The target is a cysteine hydrolase from Pseudonocardiaceae.

Target sequence: MRTSQSALVVMDYQEAIAAGCPSTPAALKKTVDAITRARAAQVPVILCRVVLRAGGVGVGAGNAMLSAVARSGAFAPGAPTAEFCAGIGTDEAIVVDKRRISAFAGSDLDGVLRSLEVDTVVLAGLYTSGVVLSTLREAADKDLGAVILSDACADPDPDLHDTLMATVFPTQAVVQDVDSWAVALDGSR

Starting nanobody (VHH), numbered sequentially rather than by an antibody scheme: QVQLQESGGGLVQPGGSLRLSCAASGSTVRFSFMGWYRQVPGKERELVATISVSGRTFFADSARGRFTISRGNAKNTVYLQMNNLKPEDTAVYYCWSFKLGYGVYDTWGQGTQVTVSS

Structure prediction before any mutation:
């Protein structure tokens, strides 16, 4: 039996996205803890962020939400609104630029996971109903195992967050908090 | 929705200082990414300074070292302290707030005139 390989995938912990979500400060603390625990257990850490091409190249008018995001300039290369939140350490991190809601769509995340022989993704991110939901659905469609770190995700709507965690995510993932997940890491070493 | 009101503009001599204030109202103001832009007639608005929800600050090169930006969370107010003002700083200064929720929400104030007369 081959030992499963996981990676911690931290998604969209960026200044502009955090500004839209009051629960981010608590989720950020848990996410930083998860990164620390993953590194101590030699679990790869992948940081995904939205960075759109200059001038919004690659976003069609039919996508109302992303075209509005592109016109705002908030996720142009170098924009301060697109910077990682303070406390997200990028040193020694694998960084994946994404251009869609899902961390997989139009990014090299799939190739990165394959090169690391990852069969299970551990997801943290902003927003729960955005990148976390979309990435989980795509991971499941790729036959990846999934863990959702419930206290390392946040959403502008806390009721929607709770509903997804209780009802939707458990159909395709193990849902647990960072501390429980980290204890399991220590025991598996 | 966020509403922004600037104050503190005026006439000042070169080398002087001004402190601009932006009073923000609305349920999301504590968590907005906020900043200041300025506009000289006939030119595009340009970034002056921004402050993130985490308190990180970013400055245009023309402002770095002379201006500071801070956020008074209890008052929902953002301040731009402008020191060593030069005639080139003459512009209308706009407070700006940006939020990404389930859509893009940005808000501009009406502007306050800063005039640095030589």
């Amino acid at each position: 039996m081959r030992t499963s390989q996981s990676a911690l995938v931290v998604m969209d912990y960026q200044e502009a996205i955090a500004a839209g979500c009051p629960s981010t400060p608590a989720a950020l603390k848990k996410t930083v803890d998860a990164i620390t625990r993953a590194r101590a257990a030699q679990v790869p850490v992948i940081l995904c962020r939205v960075v759109l091409r200059a001038g919004g190249v690659g976003v069609g008018a039919g996508n109302a939400m992303l075209s509005a995001v592109a016109r705002s300039g908030a996720f142009a290369p170098g924009a301060p609104t697109a910077e990682f939140c303070a406390g997200i350490g990028t040193d020694e991190a694998i960084v994946v630029d994404k251009r869609r809601i899902s961390a997989f769509a139009g990014s090299d995340l799939d190739g990165v996971l394959r090169s690391l022989e990852v069969d299970t993704v551990v997801l943290a991110g902003l927003y729960t109903s955005g990148v976390v939901l979309s990435t989980l659905r795509e991971a499941a469609d790729k036959d990846l195992g999934a863990v959702i770190l419930s206290d390392a995700c946040a959403d502008p709507d806390p009721d929607l967050h709770d509903t997804l965690m209780a009802t939707v995510f458990p159909t395709q993932a193990v849902v647990q908090d960072v501390d429980s997940w980290a204890v399991a890491l220590d025991g598996s070493r | 929705q966020v509403q922004l009101q600037e104050s503190g503009g005026g006439l000042v001599q070169p080398g002087g200082s001004l402190r601009l204030s932006c009073a923000a109202s609305g349920s999301t103001v504590r968590f907005s990414f906020m900043g200041w832009y300025r506009q000289v007639p006939g030119k595009e608005r340009e970034l002056v300074a921004t402050i993130s929800v985490s308190g990180r600050t970013f400055f245009a090169d023309s402002a770095r070292g002379r201006f500071t930006i801070s956020r008074g969370n209890a008052k929902n107010t953002v301040y731009l302290q402008m020191n060593n003002l030069k005639p080139e700083d003459t512009a209308v200064y706009y407070c700006w707030s940006f939020k990404l929720g389930y859509g893009v929400y940005d808000t501009w104030g009406q502007g306050t005139q800063v005039t640095v007369s030589s």

All structures and binding effects described here are computed, and none has been measured.

Round 1 makes G101R in the binder's CDR3, and the variant is predicted to bind better than the starting design. Gly101 only grazes target Tyr127. Arg101 rests against target Pro156 and hydrogen-bonds to its backbone, while the neighboring binder Tyr102 gains contact with Tyr127. The benefit probably comes from a long hydrogen-bond donor reaching a target loop that glycine cannot. This design becomes the incumbent, the one on which further changes are made.

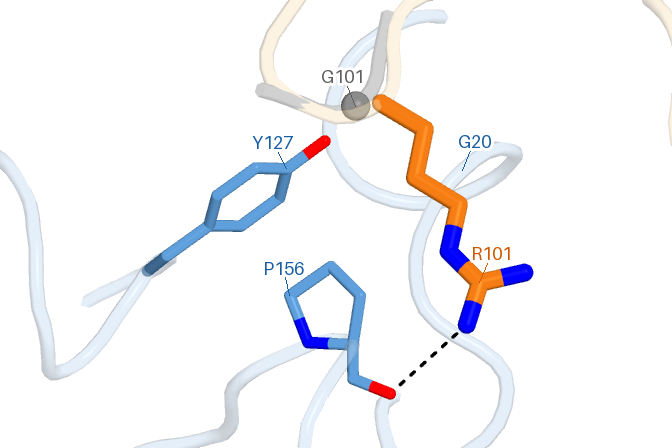
G101R, with the old residue in gray, the new side chain in orange and target Gly20, Tyr127 and Pro156 in blue. Each close-up shows one of several predicted models, with close polar atoms joined by dashes; the text counts only contacts that most of the models share.

Round 2 tries F31P in CDR1, a change computed to be unfavorable. Phe31 makes only glancing contact with target Ala19, and the proline variant cannot be placed reliably on the target. So small a contact hardly explains the result. Proline restricts the backbone and removes an amide hydrogen, which may disturb the shape of CDR1. Phe31 stays.

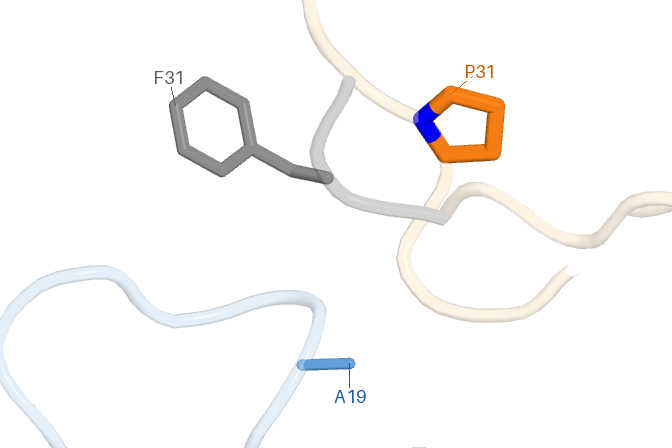
F31P near target Ala19, with the variant laid onto the incumbent's pose.

In round 3, Y102W in CDR3 is expected to hurt badly. Tyr102 lies against target Tyr127 and Pro156 and forms hydrogen bonds with Asp155 and the backbone of Asp157. With tryptophan, no dependable binding arrangement emerges. Tryptophan is still aromatic, but it is bulkier and has no hydroxyl, so it likely cannot reproduce the polar contacts with this acidic loop. The change is dropped.

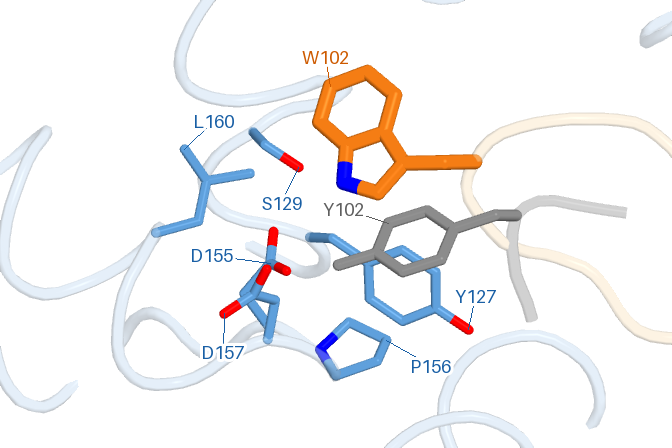
Y102W among target Tyr127, Asp155, Pro156 and Asp157.

Round 4 puts a smaller polar residue at the same position, Y102N, and the variant is predicted to bind much worse. Its placement on the target is uncertain. Asparagine can form hydrogen bonds, but it is probably too short to reach target Asp155 and Asp157 as tyrosine does, and it has no ring to lay against Tyr127 and Pro156. The incumbent keeps Tyr102.

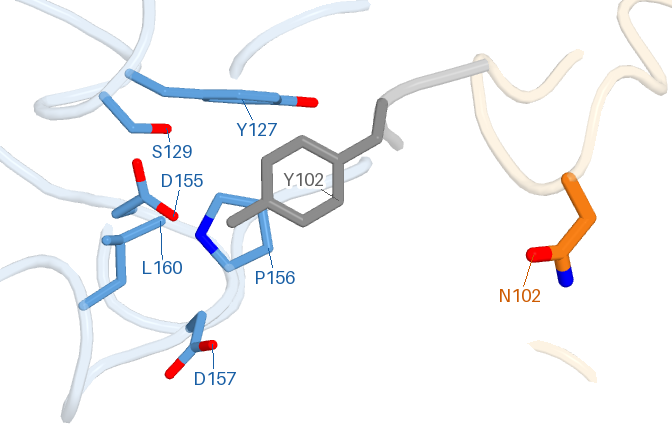
Y102N laid onto the incumbent's pose, beside target Tyr127, Asp155, Pro156 and Asp157.

Round 5 turns to CDR2 with F58L, which is computed to be unfavorable. Both phenylalanine and leucine contact target Pro80, and the variant even gains a salt bridge from binder Arg56 to target Glu83, so the contacts do not account for the loss. One possibility is that a flat aromatic face sits on a proline ring better than a branched aliphatic group does. Phe58 is retained.

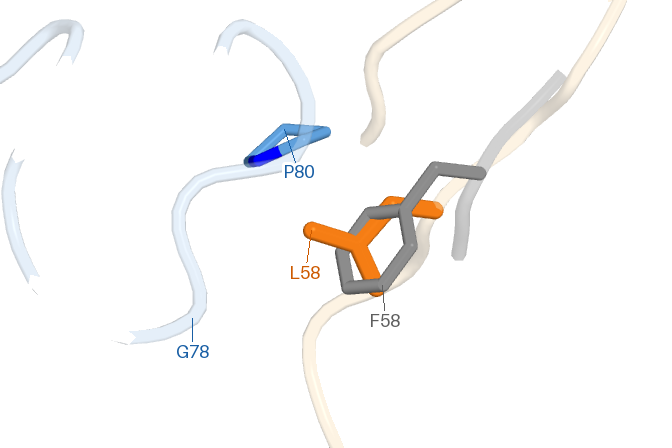
F58L beside target Gly78 and Pro80.

S52H, also in CDR2, is the change in round 6, and it is expected to hurt severely. Ser52 just brushes target Glu15, and the histidine variant yields no trustworthy model of the complex. Binder Phe33 and Arg56 also meet Glu15, so an imidazole ring may crowd a space where a serine fits easily. The incumbent stands.

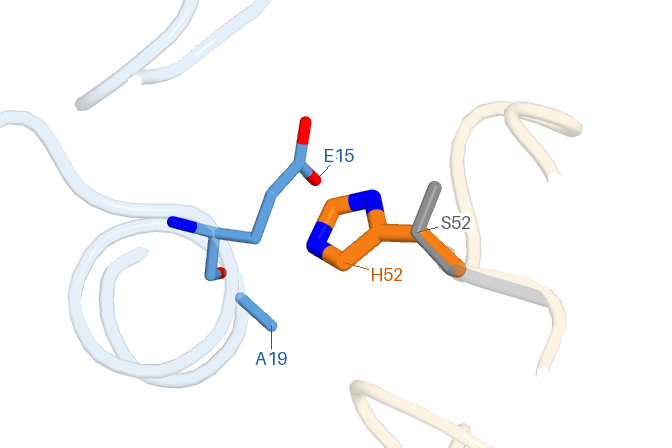
S52H laid onto the incumbent's pose, with target Glu15 and Ala19.

Round 7 makes L100F in CDR3, and this design is predicted to bind better. Leu100 contacts target Ile17 and Phe75, and its backbone hydrogen-bonds to Tyr127. Phe100 keeps those interactions and also packs against target Ala16, Val69 and Tyr127. Elsewhere, binder Phe33 gains target Ala16, binder Phe98 gains target Thr81, and binder Arg56 forms a salt bridge with target Glu83. The larger ring appears to fill a mostly hydrophobic recess more completely, perhaps settling the neighboring loops too. The new incumbent carries G101R and L100F.

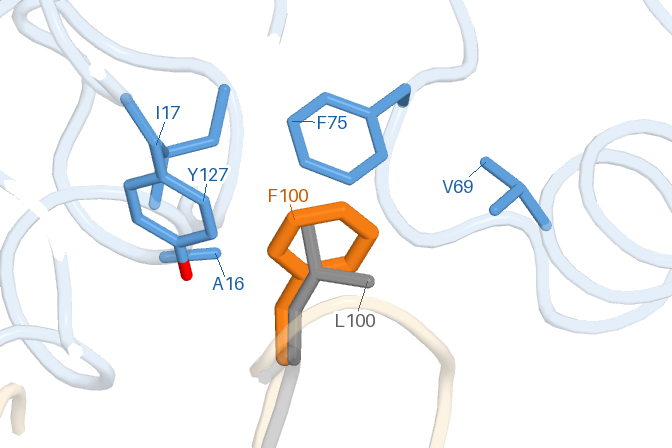
L100F among target Ala16, Ile17, Val69, Phe75 and Tyr127.

Round 8 tests S52D in CDR2, and the result is computed to be strongly unfavorable. Where serine lightly touches target Glu15, aspartate skims Ala16, Ala19 and Thr81, and the binder shifts on the target. Binder Phe33 trades target Glu15 and Thr81 for Ser72 and Ala74. Binder Tyr37 gains a hydrogen bond to the backbone of target Arg71, but binder Arg56 loses its bond to the backbone of target Phe84. Repulsion from Glu15 is a plausible cause, although the histidine result suggests that size matters here too. Ser52 stays.

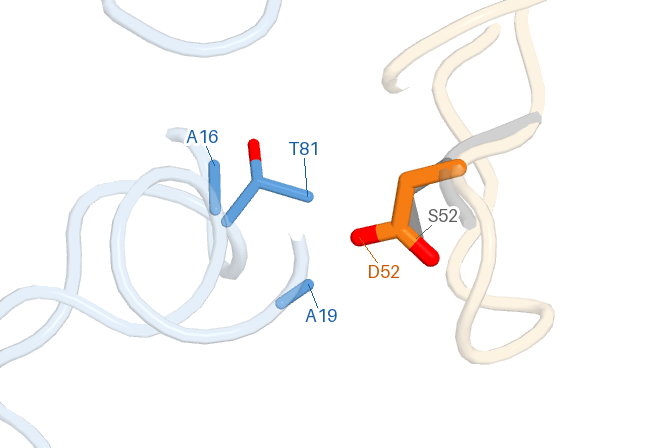
S52D with target Ala16, Ala19 and Thr81, the earlier binder laid onto the variant's pose.

With F100S in CDR3, the round 9 variant is predicted to bind far worse. The change removes the ring that contacts target Ala16, Ile17, Val69, Phe75 and Tyr127, and the modelled complex becomes unreliable. Serine could in principle keep the backbone hydrogen bond to Tyr127, so the loss points to the side chain. The order of phenylalanine, leucine and serine fits a need for hydrophobic bulk. Phe100 is kept.

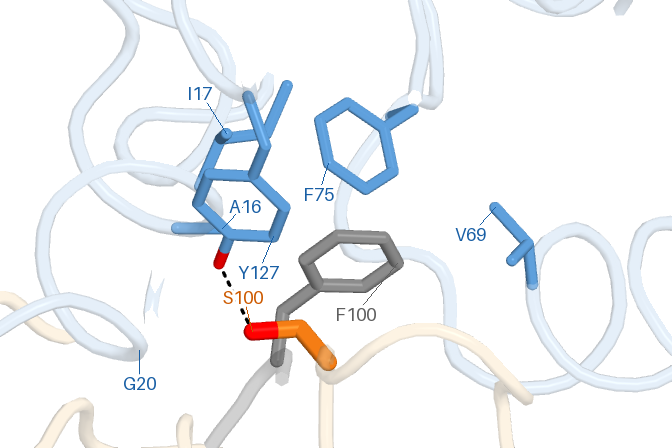
F100S among target Ala16, Ile17, Val69, Phe75 and Tyr127.

Round 10 applies F58L in CDR2 to the incumbent that now carries Phe100, and the change is again expected to hurt. Either side chain touches target Pro80, and nothing is gained or lost elsewhere. The contacts give no explanation, but the repeat suggests that the preference for a ring here holds whether binder position 100 is leucine or phenylalanine. The change is set aside.

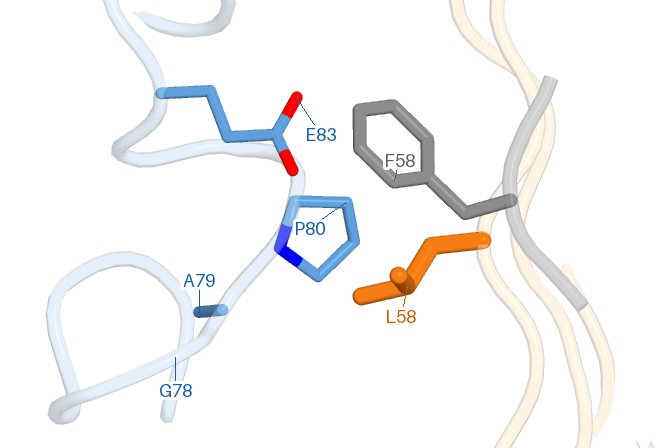
F58L with target Gly78, Ala79, Pro80 and Glu83.

In round 11, Y102D in CDR3 is computed to be highly unfavorable. The incumbent's Tyr102 nestles against target Tyr127, Asp155 and Pro156, with hydrogen bonds to Asp155 and the Asp157 backbone. The aspartate variant has no well-defined position on the target. It gives up the ring and would bring negative charge toward an acidic loop. Repulsion may contribute, but neutral asparagine also fares badly, so charge is unlikely to be the whole reason. Tyr102 remains.

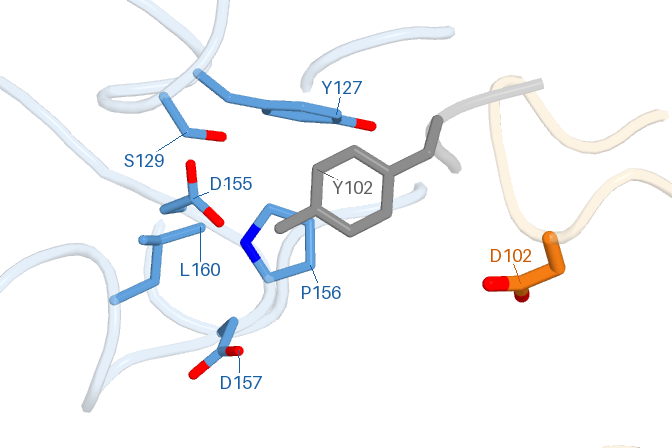
Y102D laid onto the incumbent's pose, near target Tyr127, Asp155, Pro156 and Asp157.

Round 12 adds a hydroxyl in CDR3 through F98Y, and the variant is predicted to bind much worse. Phe98 sits against target Ala16, Ala74 and Thr81, whereas the tyrosine variant cannot be positioned with confidence. These small target side chains seem to form a close, largely nonpolar seat for the ring, where a hydroxyl could clash or be buried without a partner. The incumbent is unchanged.

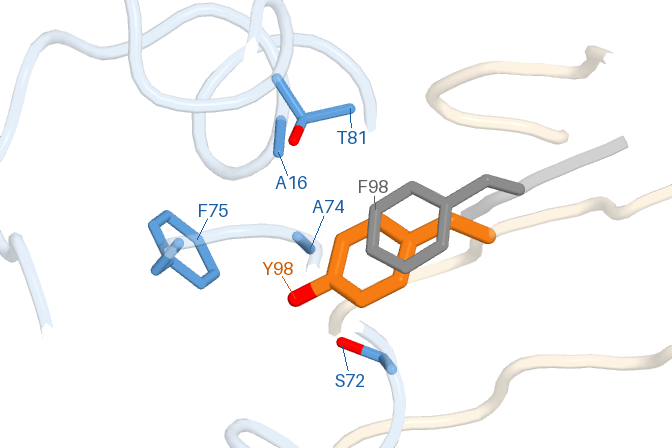
F98Y among target Ala16, Ser72, Ala74, Phe75 and Thr81.

Round 13 makes F33L in CDR1, which is expected to hurt greatly. Phe33 contacts target Glu15, Ala16 and Thr81. Leucine keeps Ala16 and Thr81 but no longer reaches Glu15. The size of the penalty suggests that the ring's full span matters, covering the glutamate that binder Arg56 pairs with while also touching target Thr81. Phe33 is retained.

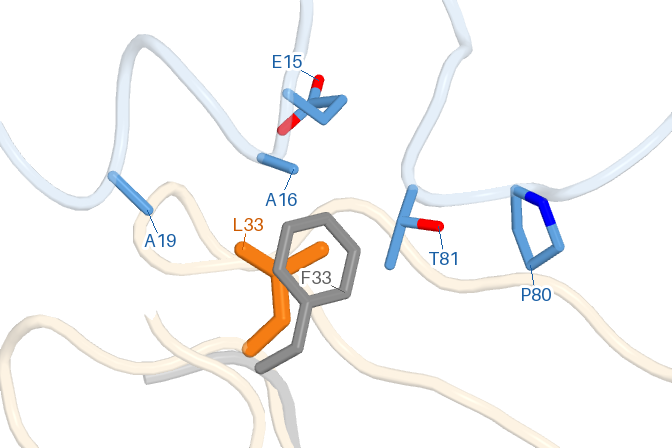
F33L with target Glu15, Ala16, Ala19, Pro80 and Thr81.

Y102A trims the CDR3 tyrosine to a methyl group in round 14, and the design is predicted to bind far worse. No reliable complex is obtained. Alanine can supply neither the ring that lies on target Tyr127, Asp155 and Pro156 nor the hydroxyl available to Asp155 and Asp157. Because it adds no bulk or charge, the simplest reading is that tyrosine's own interactions are needed, which also fits the tryptophan, asparagine and aspartate results. The change is discarded.

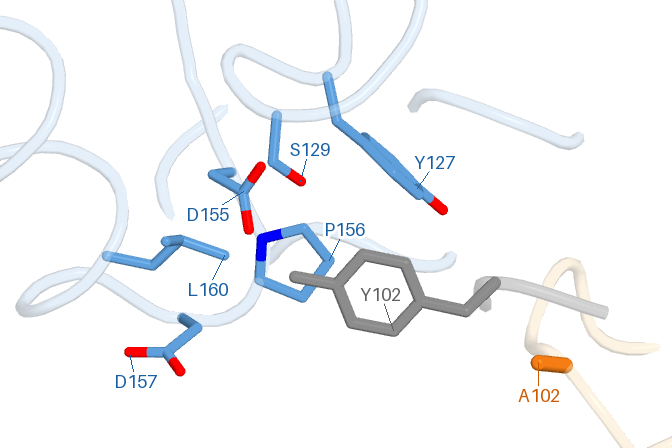
Y102A laid onto the incumbent's pose, with target Tyr127, Asp155, Pro156 and Asp157.

Round 15 tries F33Y in CDR1, a change computed to be strongly unfavorable. Tyrosine keeps the contact with target Thr81 but loses those that phenylalanine makes with Glu15 and Ala16. Making room for the hydroxyl probably moves the ring off that stretch of helix. Leucine and tyrosine both lose target Glu15 and both carry a large predicted cost, which suggests a site closely fitted to phenylalanine. Phe33 stays.

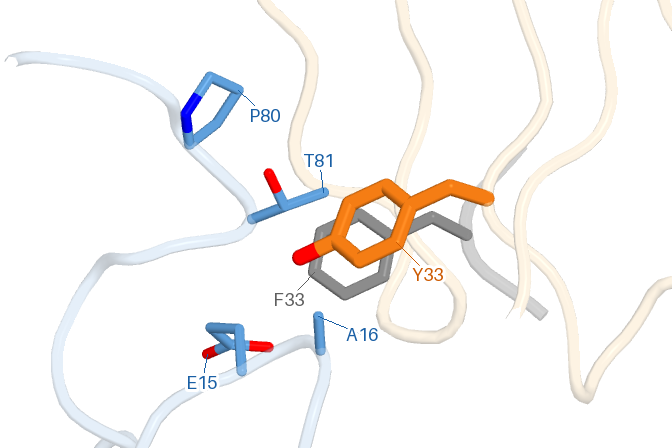
F33Y beside target Glu15, Ala16, Pro80 and Thr81.

In round 16, T50A in CDR2 is expected to help. Threonine and alanine each make only marginal contact with target Pro80, so direct contacts do not explain the gain. A smaller residue may let nearby binder rings such as Phe33 and Phe58 settle around Pro80, or it may avoid burying a hydroxyl, but both ideas are conjecture. T50A joins G101R and L100F in the incumbent.

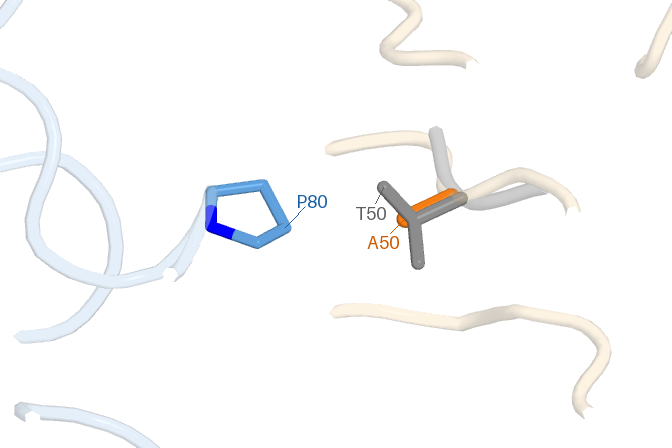
T50A next to target Pro80.

Round 17 makes F58L in CDR2 with Ala50 now present, and the variant is predicted to bind much worse. In this incumbent, Phe58 contacts target Glu15, Pro80 and Glu83, and leucine holds only Pro80. Binder Phe33 also loses target Pro80, binder Val53 loses target Ala19, and binder Arg56 loses its hydrogen bond to the backbone of target Phe84. A contact gained between binder Phe100 and target Phe75 does not compensate. The penalty is larger than in rounds 5 and 10, plausibly because the ring now does more at the interface. Phe58 is kept.

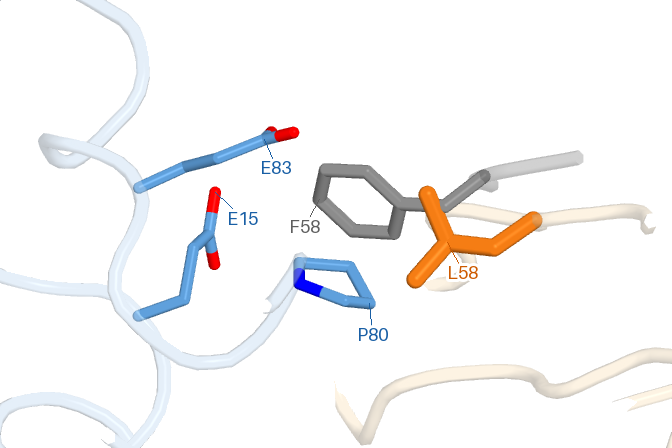
F58L with target Glu15, Pro80 and Glu83.

Round 18 introduces S32D in CDR1, which is computed to be unfavorable. Ser32 has no consistent contact with the target, while Asp32 reaches target Ala19. In exchange, binder Val53 loses Ala19, binder Phe33 loses target Pro80, and binder Phe100 loses target Val69. A carboxylate against an alanine seems a poor trade for this nonpolar packing across the CDRs. The incumbent keeps Ser32.

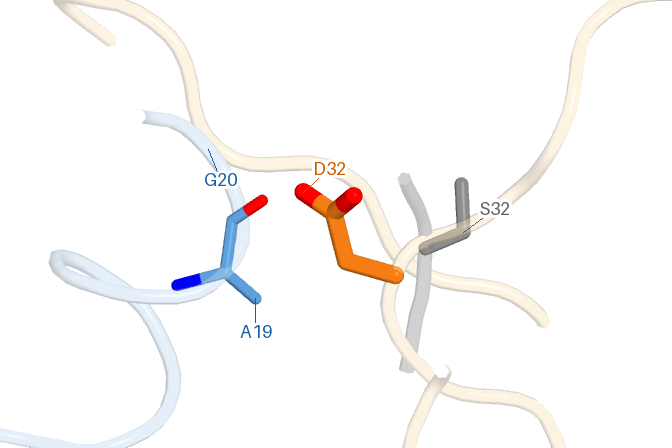
S32D near target Ala19 and Gly20.

The best design overall carries T50A, L100F and G101R. It is predicted to bind far better than the starting nanobody, with moderate confidence in the modelled interface.

Final sequence: QVQLQESGGGLVQPGGSLRLSCAASGSTVRFSFMGWYRQVPGKERELVAAISVSGRTFFADSARGRFTISRGNAKNTVYLQMNNLKPEDTAVYYCWSFKFRYGVYDTWGQGTQVTVSS

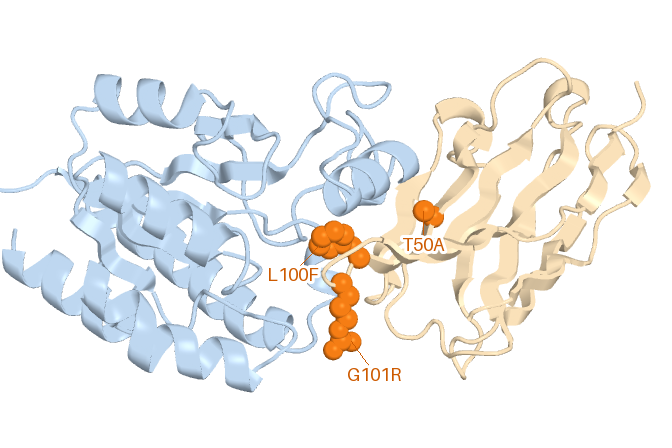
The whole final complex, with the target in pale blue, the binder in pale orange and the side chains changed by T50A, L100F and G101R as orange spheres.

The predictions favor a binder that meets this target with closely fitted aromatic side chains. In CDR3, position 100 wants a large hydrophobic residue, with phenylalanine the best of those tried, against target Ile17, Val69 and Tyr127. Binder position 102 wants tyrosine, whose ring and hydroxyl together suit target Tyr127 and the loop from Asp155 to Asp157. Next to it, binder Arg101 is favored over glycine and lies against target Pro156. Phenylalanine is also preferred at binder position 98, facing target Ala16, Ser72, Ala74 and Thr81, and at binder positions 33 and 58, around target Glu15 and Pro80.

In CDR2, the predictions favor small residues at positions 50 and 52, alanine and serine respectively. Binder Arg56 supplies a salt bridge to target Glu15 and a hydrogen bond to the backbone of target Phe84, but no round changes it, so its importance is inferred from the model alone. The same holds for the packing by binder Leu47, Val53, Trp96 and Val104.

The binder changes that the predictions disfavor are replacing Tyr102, shrinking the rings at 33, 58 or 100, adding a hydroxyl at 33 or 98, placing bulk or negative charge at 52, and putting proline at 31 or aspartate at 32. A new contact is best weighed against what it displaces, since several variants gain one and are still predicted to bind worse.